Interviewer: The target is a PEP-CTERM sorting domain-containing protein from a Burkholderiaceae bacterium: MFKFRSWVQAGVVALCCWGGAASALQVQFTAVDVVDTTPGSDAWRYDYVASGAFAEFQGFTLIYDRAAYAGLSLTAPPAASAFDPTLAQPDMGLGVDGLLSLTAQRSIGAGESFAFSVGFVHLGVGKPGSQPFELFADDFSITGGGITSAVPEPATTALMLVGLMALGLRARRH

The starting binder is a nanobody: QVQLVESGGGLVQPGRSLRLSCAASGYISSIYVMAWYRQAPGKQRELVASILLPTNTRYADSVKGRFTISRDNGKNTVYLQMNSLKPEDTAVYYCNVKRDDYWGQGTQVTVSS

This is the structural model for those sequences.
Amino acid sequence: MFKFRSWVQAGVVALCCWGGAASALQVQFTAVDVVDTTPGSDAWRYDYVASGAFAEFQGFTLIYDRAAYAGLSLTAPPAASAFDPTLAQPDMGLGVDGLLSLTAQRSIGAGESFAFSVGFVHLGVGKPGSQPFELFADDFSITGGGITSAVPEPATTALMLVGLMALGLRARRH
Amino acid sequence: QVQLVESGGGLVQPGRSLRLSCAASGYISSIYVMAWYRQAPGKQRELVASILLPTNTRYADSVKGRFTISRDNGKNTVYLQMNSLKPEDTAVYYCNVKRDDYWGQGTQVTVSS
């Protein structure tokens, strides 16, 4: 009976098509596998860094697919002077996704960055990926949306792997 | 599509209270923003209260301190508690979900002695 939300599909299409102008909000995340001794639990944390302009009482909502996420927690809230967070759990019985909404408590400038972290249990296969988000006005009407972006693997790790390969090739010669 | 059913309206004396309910059913992929609007005869529909689930709320100035919007965490139901009702609160009250595309049929509230 339950279907995937149509705007999640529209959000993916929008990411491809609306990149012509500078995005109002950019949200980057790092997915951290949290070592947890609880059997059958695949605990993770998203560490977010975001930037975008907001007037007071505007904000955005991150959406967590109820089929892939459980047990959401705001493990590191944003600065309270900047954003008021509200968190709702995913619920398969009610057919609702998990939600983290950040409501600006003052004007936030376009060059201002802010950080926050969300813990969760991952129900899906493999590494947890990007989350869609929606922007809202001061009356909560939806004004836009996008998709979060994963932070690329550090160049240091790539350089170390190249170095080990080079050492292996040198050891083979002689 | 979402179906919205408003209930709880009626005729009350000034100073009394009513509680409106809005139950959402059907395709419910985006119920996290819900709102109450009202329309008095001969007037434009106006926003009364909105909620970004579960608890973040906004109110029109004319109802602040008297009306409270809330959600039942175990249901897709949003409430409007209306205290200290005045004759100027007389209107048809409509429930709305995210954007203007989903509306209920409305419930009449009449405040009269």

Numbering each chain sequentially, without an antibody scheme, how does it sit?

Designer: Every structure and shift in binding here is predicted, not measured. In the binder's CDR1, Tyr32 rests on target Leu99 and hydrogen-bonds to Glu134. Binder Val33, along with Leu52, Asn56 and Arg58 of CDR2, gathers around target Phe140. In CDR3, Lys98 lies near the target's Arg5.

Interviewer: Does I28T/V33I/K98P confer improved recognition of the target?

Designer: Yes, predicted recognition improves greatly, and this becomes the baseline. Binder Pro98 removes a positive charge near target Arg5 and settles against Ile142. Binder Ile33, a carbon longer than valine, keeps target Phe140 and also reaches Ile142, while binder Thr28 gives up a faint touch on target Gly95. Less repulsion and more hydrophobic contact plausibly help, though no change is isolated.

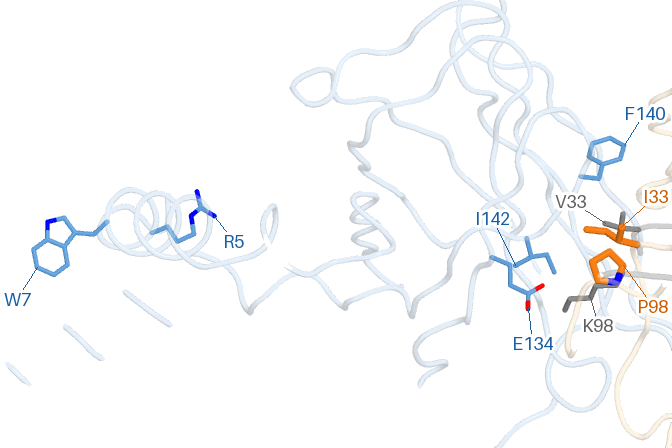
K98P and V33I near target Arg5, Phe140 and Ile142, with old side chains gray, new ones orange and target residues blue. In every panel, a dashed line is a polar contact in that particular model; the discussion ignores those that don't recur across predictions.

Interviewer: Is S30A/I33R/I51F expected to keep, gain or lose binding?

Designer: It is likely to lose binding, so the baseline stays. Binder Ala30 trades serine's hydrogen bond to the target's Asp97 backbone for a backbone bond with Gly95. Binder Arg33 gains a salt bridge to target Glu134 and a hydrogen bond to Thr61, while position 51 stays peripheral. However, binder Tyr32 and Ser50 lose their packing against target Thr61 and Phe140. Accommodating a long, charged side chain may cost more than its new bonds return.

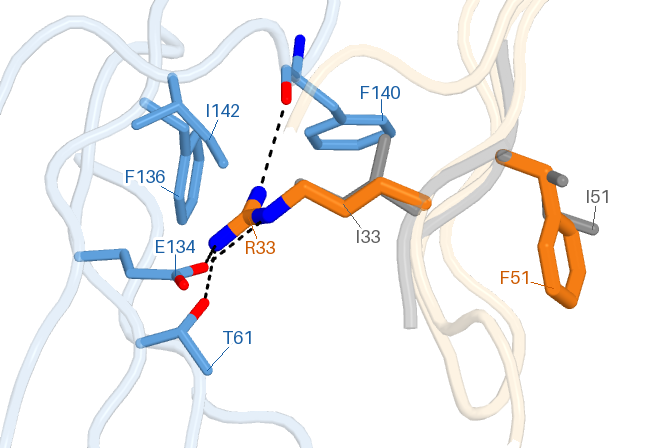
I33R and I51F with target Thr61, Glu134, Phe136, Phe140 and Ile142.

Interviewer: Does S30I/Y32F/P98F make it bind better?

Designer: No, predicted binding is far worse, and the variant has no reliable placement. The binder loses the Ser30 and Tyr32 hydroxyls, at positions that hydrogen-bond to the target's Asp97 backbone and Glu134, and puts a large ring where compact proline meets target Ile142. Any of these could be responsible.

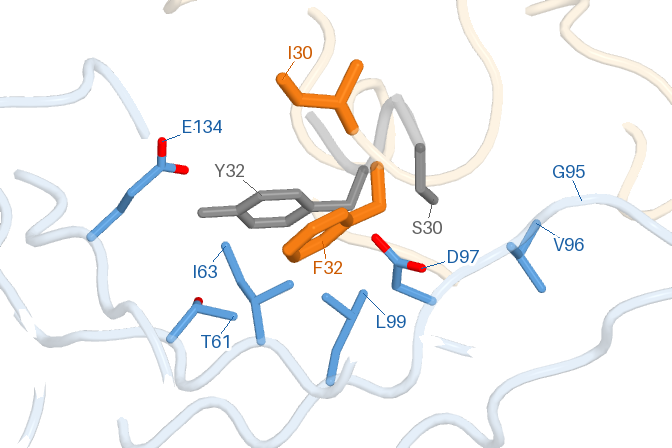
Y32F and S30I laid onto the earlier pose, with target Thr61, Asp97, Leu99 and Glu134.

Interviewer: Does S30K/L52Y/L53M improve recognition?

Designer: No, modelled recognition worsens sharply. In the baseline, binder Leu52 nestles against target Phe136 and Phe140, Ser30 meets target Val96 and Asp97, and Leu53 only grazes target Leu99. Tyrosine and lysine may be too large for their sites, but with no dependable complex, that remains an inference.

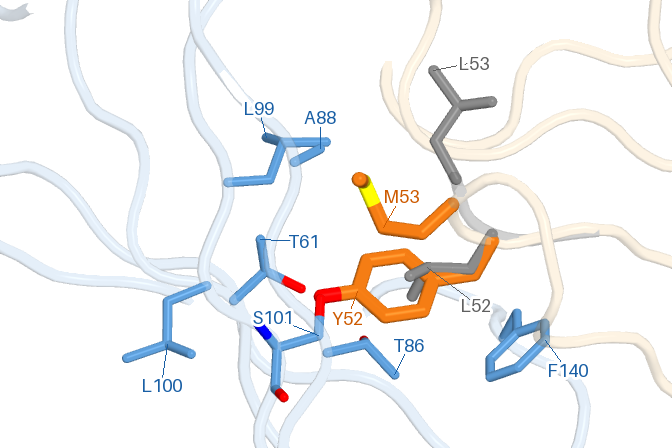
L52Y and L53M superimposed on the earlier pose, with target Thr86, Ala88, Leu99 and Phe140.

Interviewer: Would you expect S30E/Y32K/S50R to keep, gain or lose binding?

Designer: I expect a heavy loss, and its position on the target is uncertain. Glutamate at binder position 30 could repel target Asp97, and Lys32 lacks the ring that lies against target Thr61 and Leu99. Arginine may also crowd the spot where the binder's small Ser50 bonds to the target's Asp139 backbone.

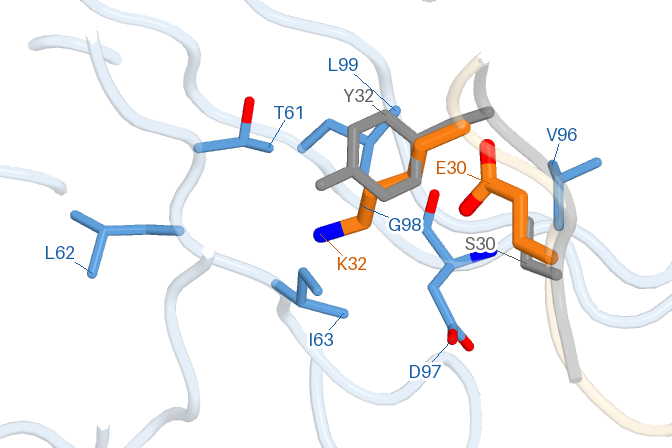
Y32K and S30E laid onto the earlier pose, with target Thr61, Val96, Asp97 and Leu99.

Interviewer: Quick question: does I33V/N56S/P98K bind better?

Designer: No, it is predicted to bind much worse. Binder positions 33 and 98 revert to their starting residues, and both let go of target Ile142. Binder Ser56 keeps target Phe140 but lacks asparagine's hydrogen bond to Thr86. The restored lysine finds a salt bridge to target Asp139 and a hydrogen bond to Ser141, apparently too little to compensate.

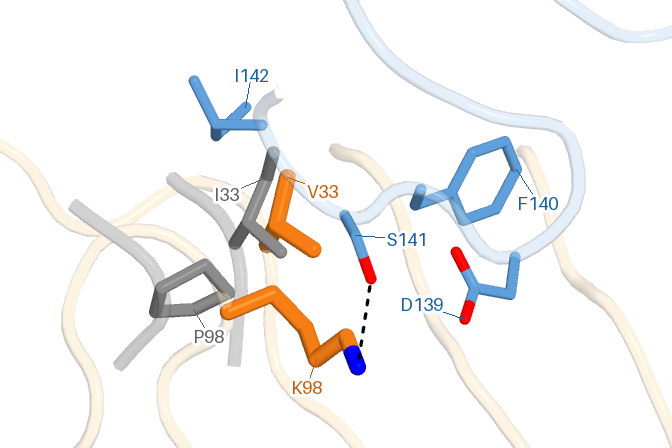
P98K and I33V beside target Asp139, Phe140, Ser141 and Ile142.

Interviewer: Does S30A/I33V/P98K confer better recognition?

Designer: No, computed recognition again falls steeply. Binder Ala30 touches target Asp97 without serine's hydrogen bond, and binder Lys98 again pairs with target Asp139. This round leaves the binder's Asn56 intact, so the shared reversions, with their loss of target Ile142, look like the common cause. Their separate effects remain unknown.

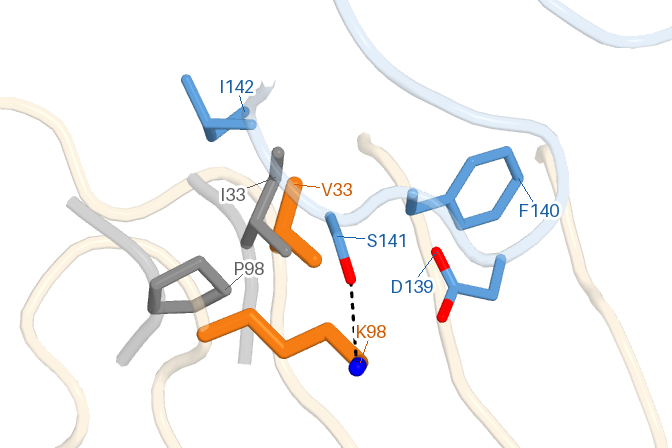
P98K and I33V with the target stretch from Asp139 to Ile142.

Interviewer: Should I51Y/L52I/R99I keep, gain or lose binding?

Designer: It is likely to lose a great deal, and no convincing pose emerges. Binder Arg99 forms a salt bridge with target Glu134 in the baseline, which isoleucine cannot do. At binder position 52, isoleucine branches nearer the backbone than leucine and may fit target Phe136 and Phe140 less well. Binder Ile51 hardly meets the target, so contacts say little about that change.

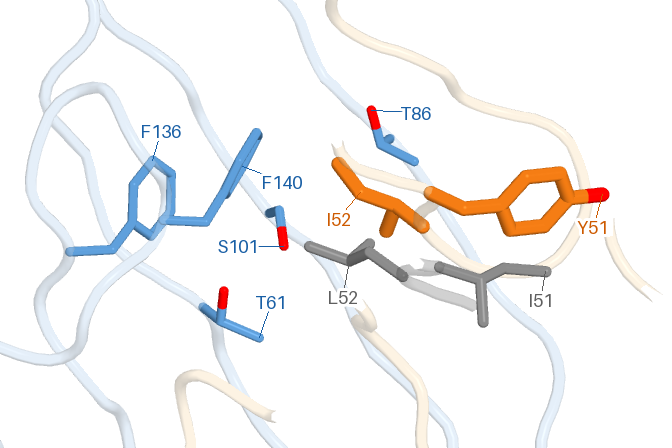
L52I and I51Y with target Thr86, Ser101, Phe136 and Phe140.

Interviewer: Does L52M/R58I/P98Y strengthen binding?

Designer: No, predicted binding is much weaker, with no trustworthy arrangement to inspect. The baseline's Arg58 lies along target Asp138, Asp139 and Phe140 and hydrogen-bonds to the Asp138 backbone. Isoleucine offers that acidic loop neither charge nor a side-chain donor. The other changes could disturb packing on target Phe136, Phe140 and Ile142.

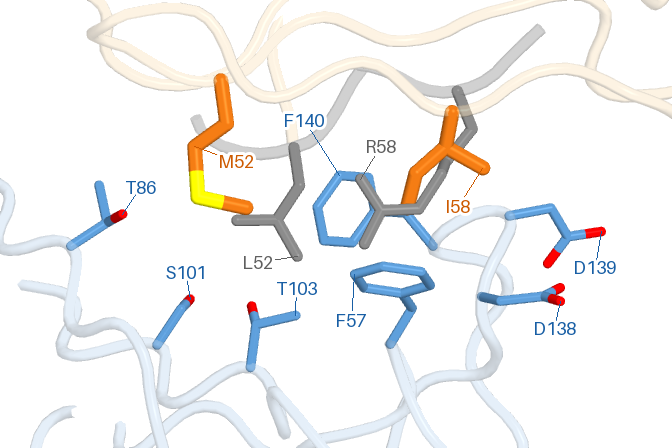
R58I and L52M with target Phe57, Asp138, Asp139 and Phe140.

Interviewer: Does P54D/N56K/D101N confer improved recognition?

Designer: Yes, predicted recognition improves, and these changes join the baseline. Binder Lys56 exchanges a hydrogen bond to target Thr86 for a salt bridge with Asp84, while staying against Phe140. Binder Asp54 gives up proline's contacts with target Thr86 and Ala88, but neighbouring Leu53 now rests on target Ala88 and Leu99, and Leu52 reaches target Ser101. Binder Ile33 slips off target Ile142, and binder position 101 has no lasting contact before or after. The charge pair and the resettled CDR2 may together explain the gain.

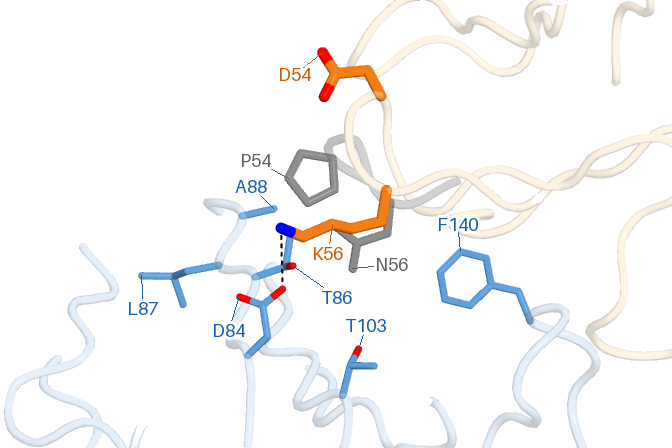
N56K and P54D with target Asp84, Thr86, Ala88 and Phe140.

Interviewer: Against that baseline, is I33F/R58P/P98L expected to keep, gain or lose binding?

Designer: A large loss is likely, and the new contacts are unresolved. Proline at binder position 58 cannot supply arginine's bond to the target's Asp138 backbone and may distort the binder's own strand. Binder Phe33 and Leu98 also add bulk where smaller residues already meet target Phe140 and Ile142.

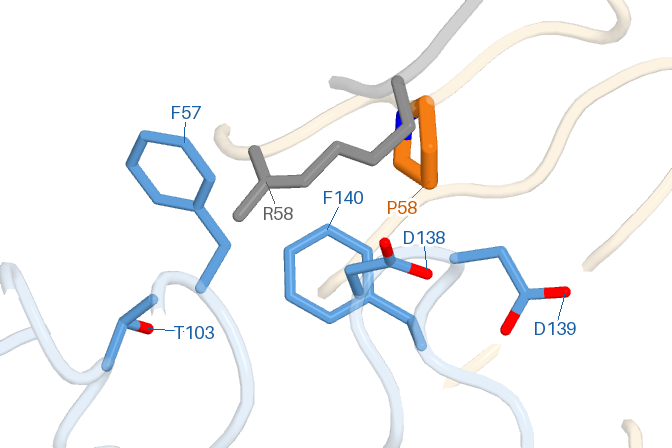
R58P with target Phe57, Asp138, Asp139 and Phe140.

Interviewer: Does R58M/P98F/R99N make it bind better?

Designer: No, modelled binding is far worse, without a settled pose. The binder gives up the arginines that engage the target's Asp138 backbone and Glu134, along with the proline against Ile142. Methionine keeps much of arginine's length but no charge, so a poorer match to this acidic surface may contribute.

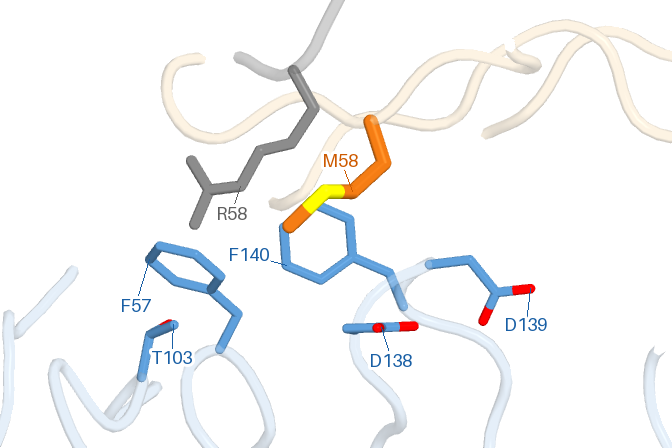
R58M beside target Phe57, Asp138, Asp139 and Phe140.

Interviewer: Is recognition improved by S30T/Y32K/L53M?

Designer: No, it is predicted to worsen greatly, and the binder cannot be placed with confidence. The baseline's Tyr32 hydrogen-bonds to target Thr61 and Glu134 while covering Leu99. Lysine could in principle pair with that glutamate, but probably cannot replace the ring. The other changes may unsettle binder Ser30's site at target Asp97 and Leu53's at target Ala88 and Leu99.

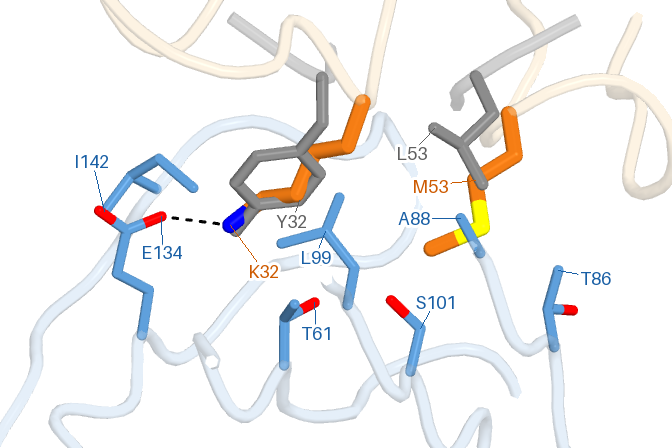
Y32K and L53M with target Thr61, Ala88, Leu99 and Glu134.

Interviewer: Would Y32A/S50E/R99Y keep, gain or lose binding?

Designer: It is likely to lose severely, with no clear docking position. Binder Tyr32 and Arg99 both engage target Glu134, and this round replaces them together. Binder Glu50 would also bring a negative charge to where serine bonds to target Asp139, which could add repulsion.

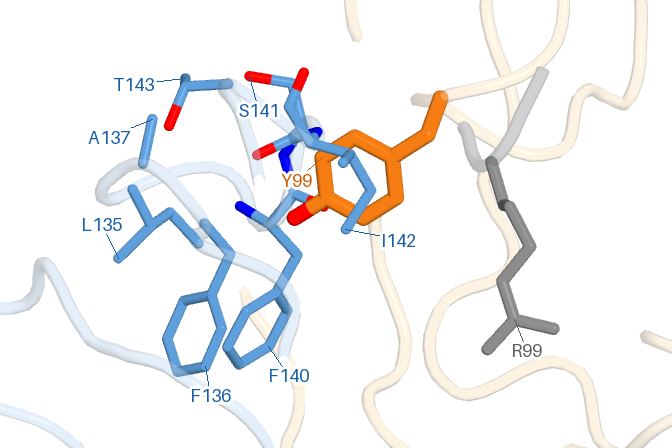
R99Y laid onto the earlier pose, with target Phe136, Phe140 and Ile142.

Interviewer: Does binding go up with I33S/S50M/T55S?

Designer: No, computed binding drops a long way, and the bound geometry is uncertain. Binder Ser33 offers target Phe140 little of isoleucine's hydrophobic surface, and binder Met50 has no hydroxyl for the target's Asp139 backbone. Binder Thr55 only brushes target Thr86, so its change seems a less likely cause.

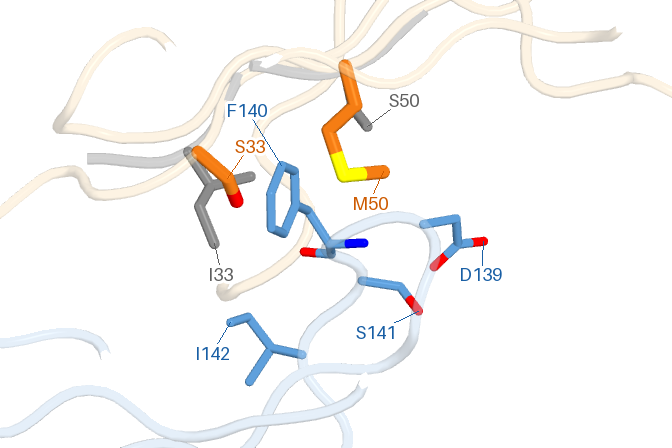
S50M and I33S superimposed on the earlier pose, with target Asp139, Phe140 and Ile142.

Interviewer: Which design comes out best overall?

Designer: The one carrying I28T/V33I/K98P and P54D/N56K/D101N. It has a confidently modelled interface and is predicted to bind far better than the start: QVQLVESGGGLVQPGRSLRLSCAASGYTSSIYIMAWYRQAPGKQRELVASILLDTKTRYADSVKGRFTISRDNGKNTVYLQMNSLKPEDTAVYYCNVPRDNYWGQGTQVTVSS

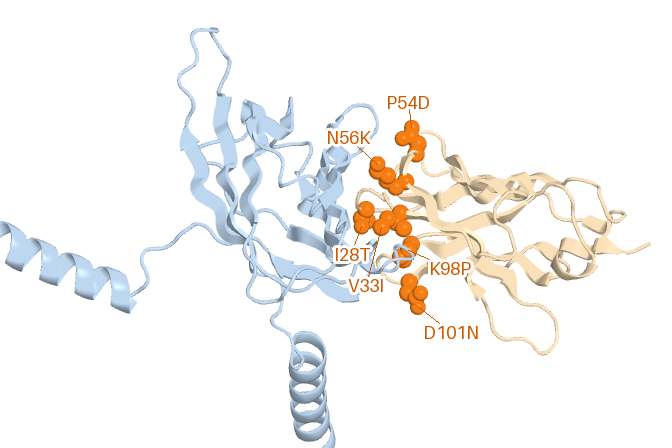
The whole final complex, with the target pale blue, the binder pale orange and side chains that differ from the start as orange spheres.

Interviewer: What does this target want from a binder?

Designer: The predictions favor hydrophobic packing around target Phe140, edged by polar partners, though the changes come in groups and each position's role is inferred. Medium aliphatic side chains suit the centre: binder Ile33 and Leu52 on target Phe140, Leu53 on target Ala88 and Leu99, and compact Pro98 on target Ile142.

Around that, they favor positive side chains facing the target's acids: binder Lys56 at target Asp84, Arg58 along target Asp138 and Asp139, and Arg99 at target Glu134. Binder Tyr32 supplies both a ring and a hydroxyl, while small serines at 30 and 50 bond to the target's backbone.

They disfavor designs that enlarge those serines, replace Tyr32, reshape Leu52, remove either of those arginines or put bulkier residues at binder position 98. A new salt bridge is no guarantee either: variants that gain one at binder position 33 or 98 lose existing packing and are predicted to bind worse.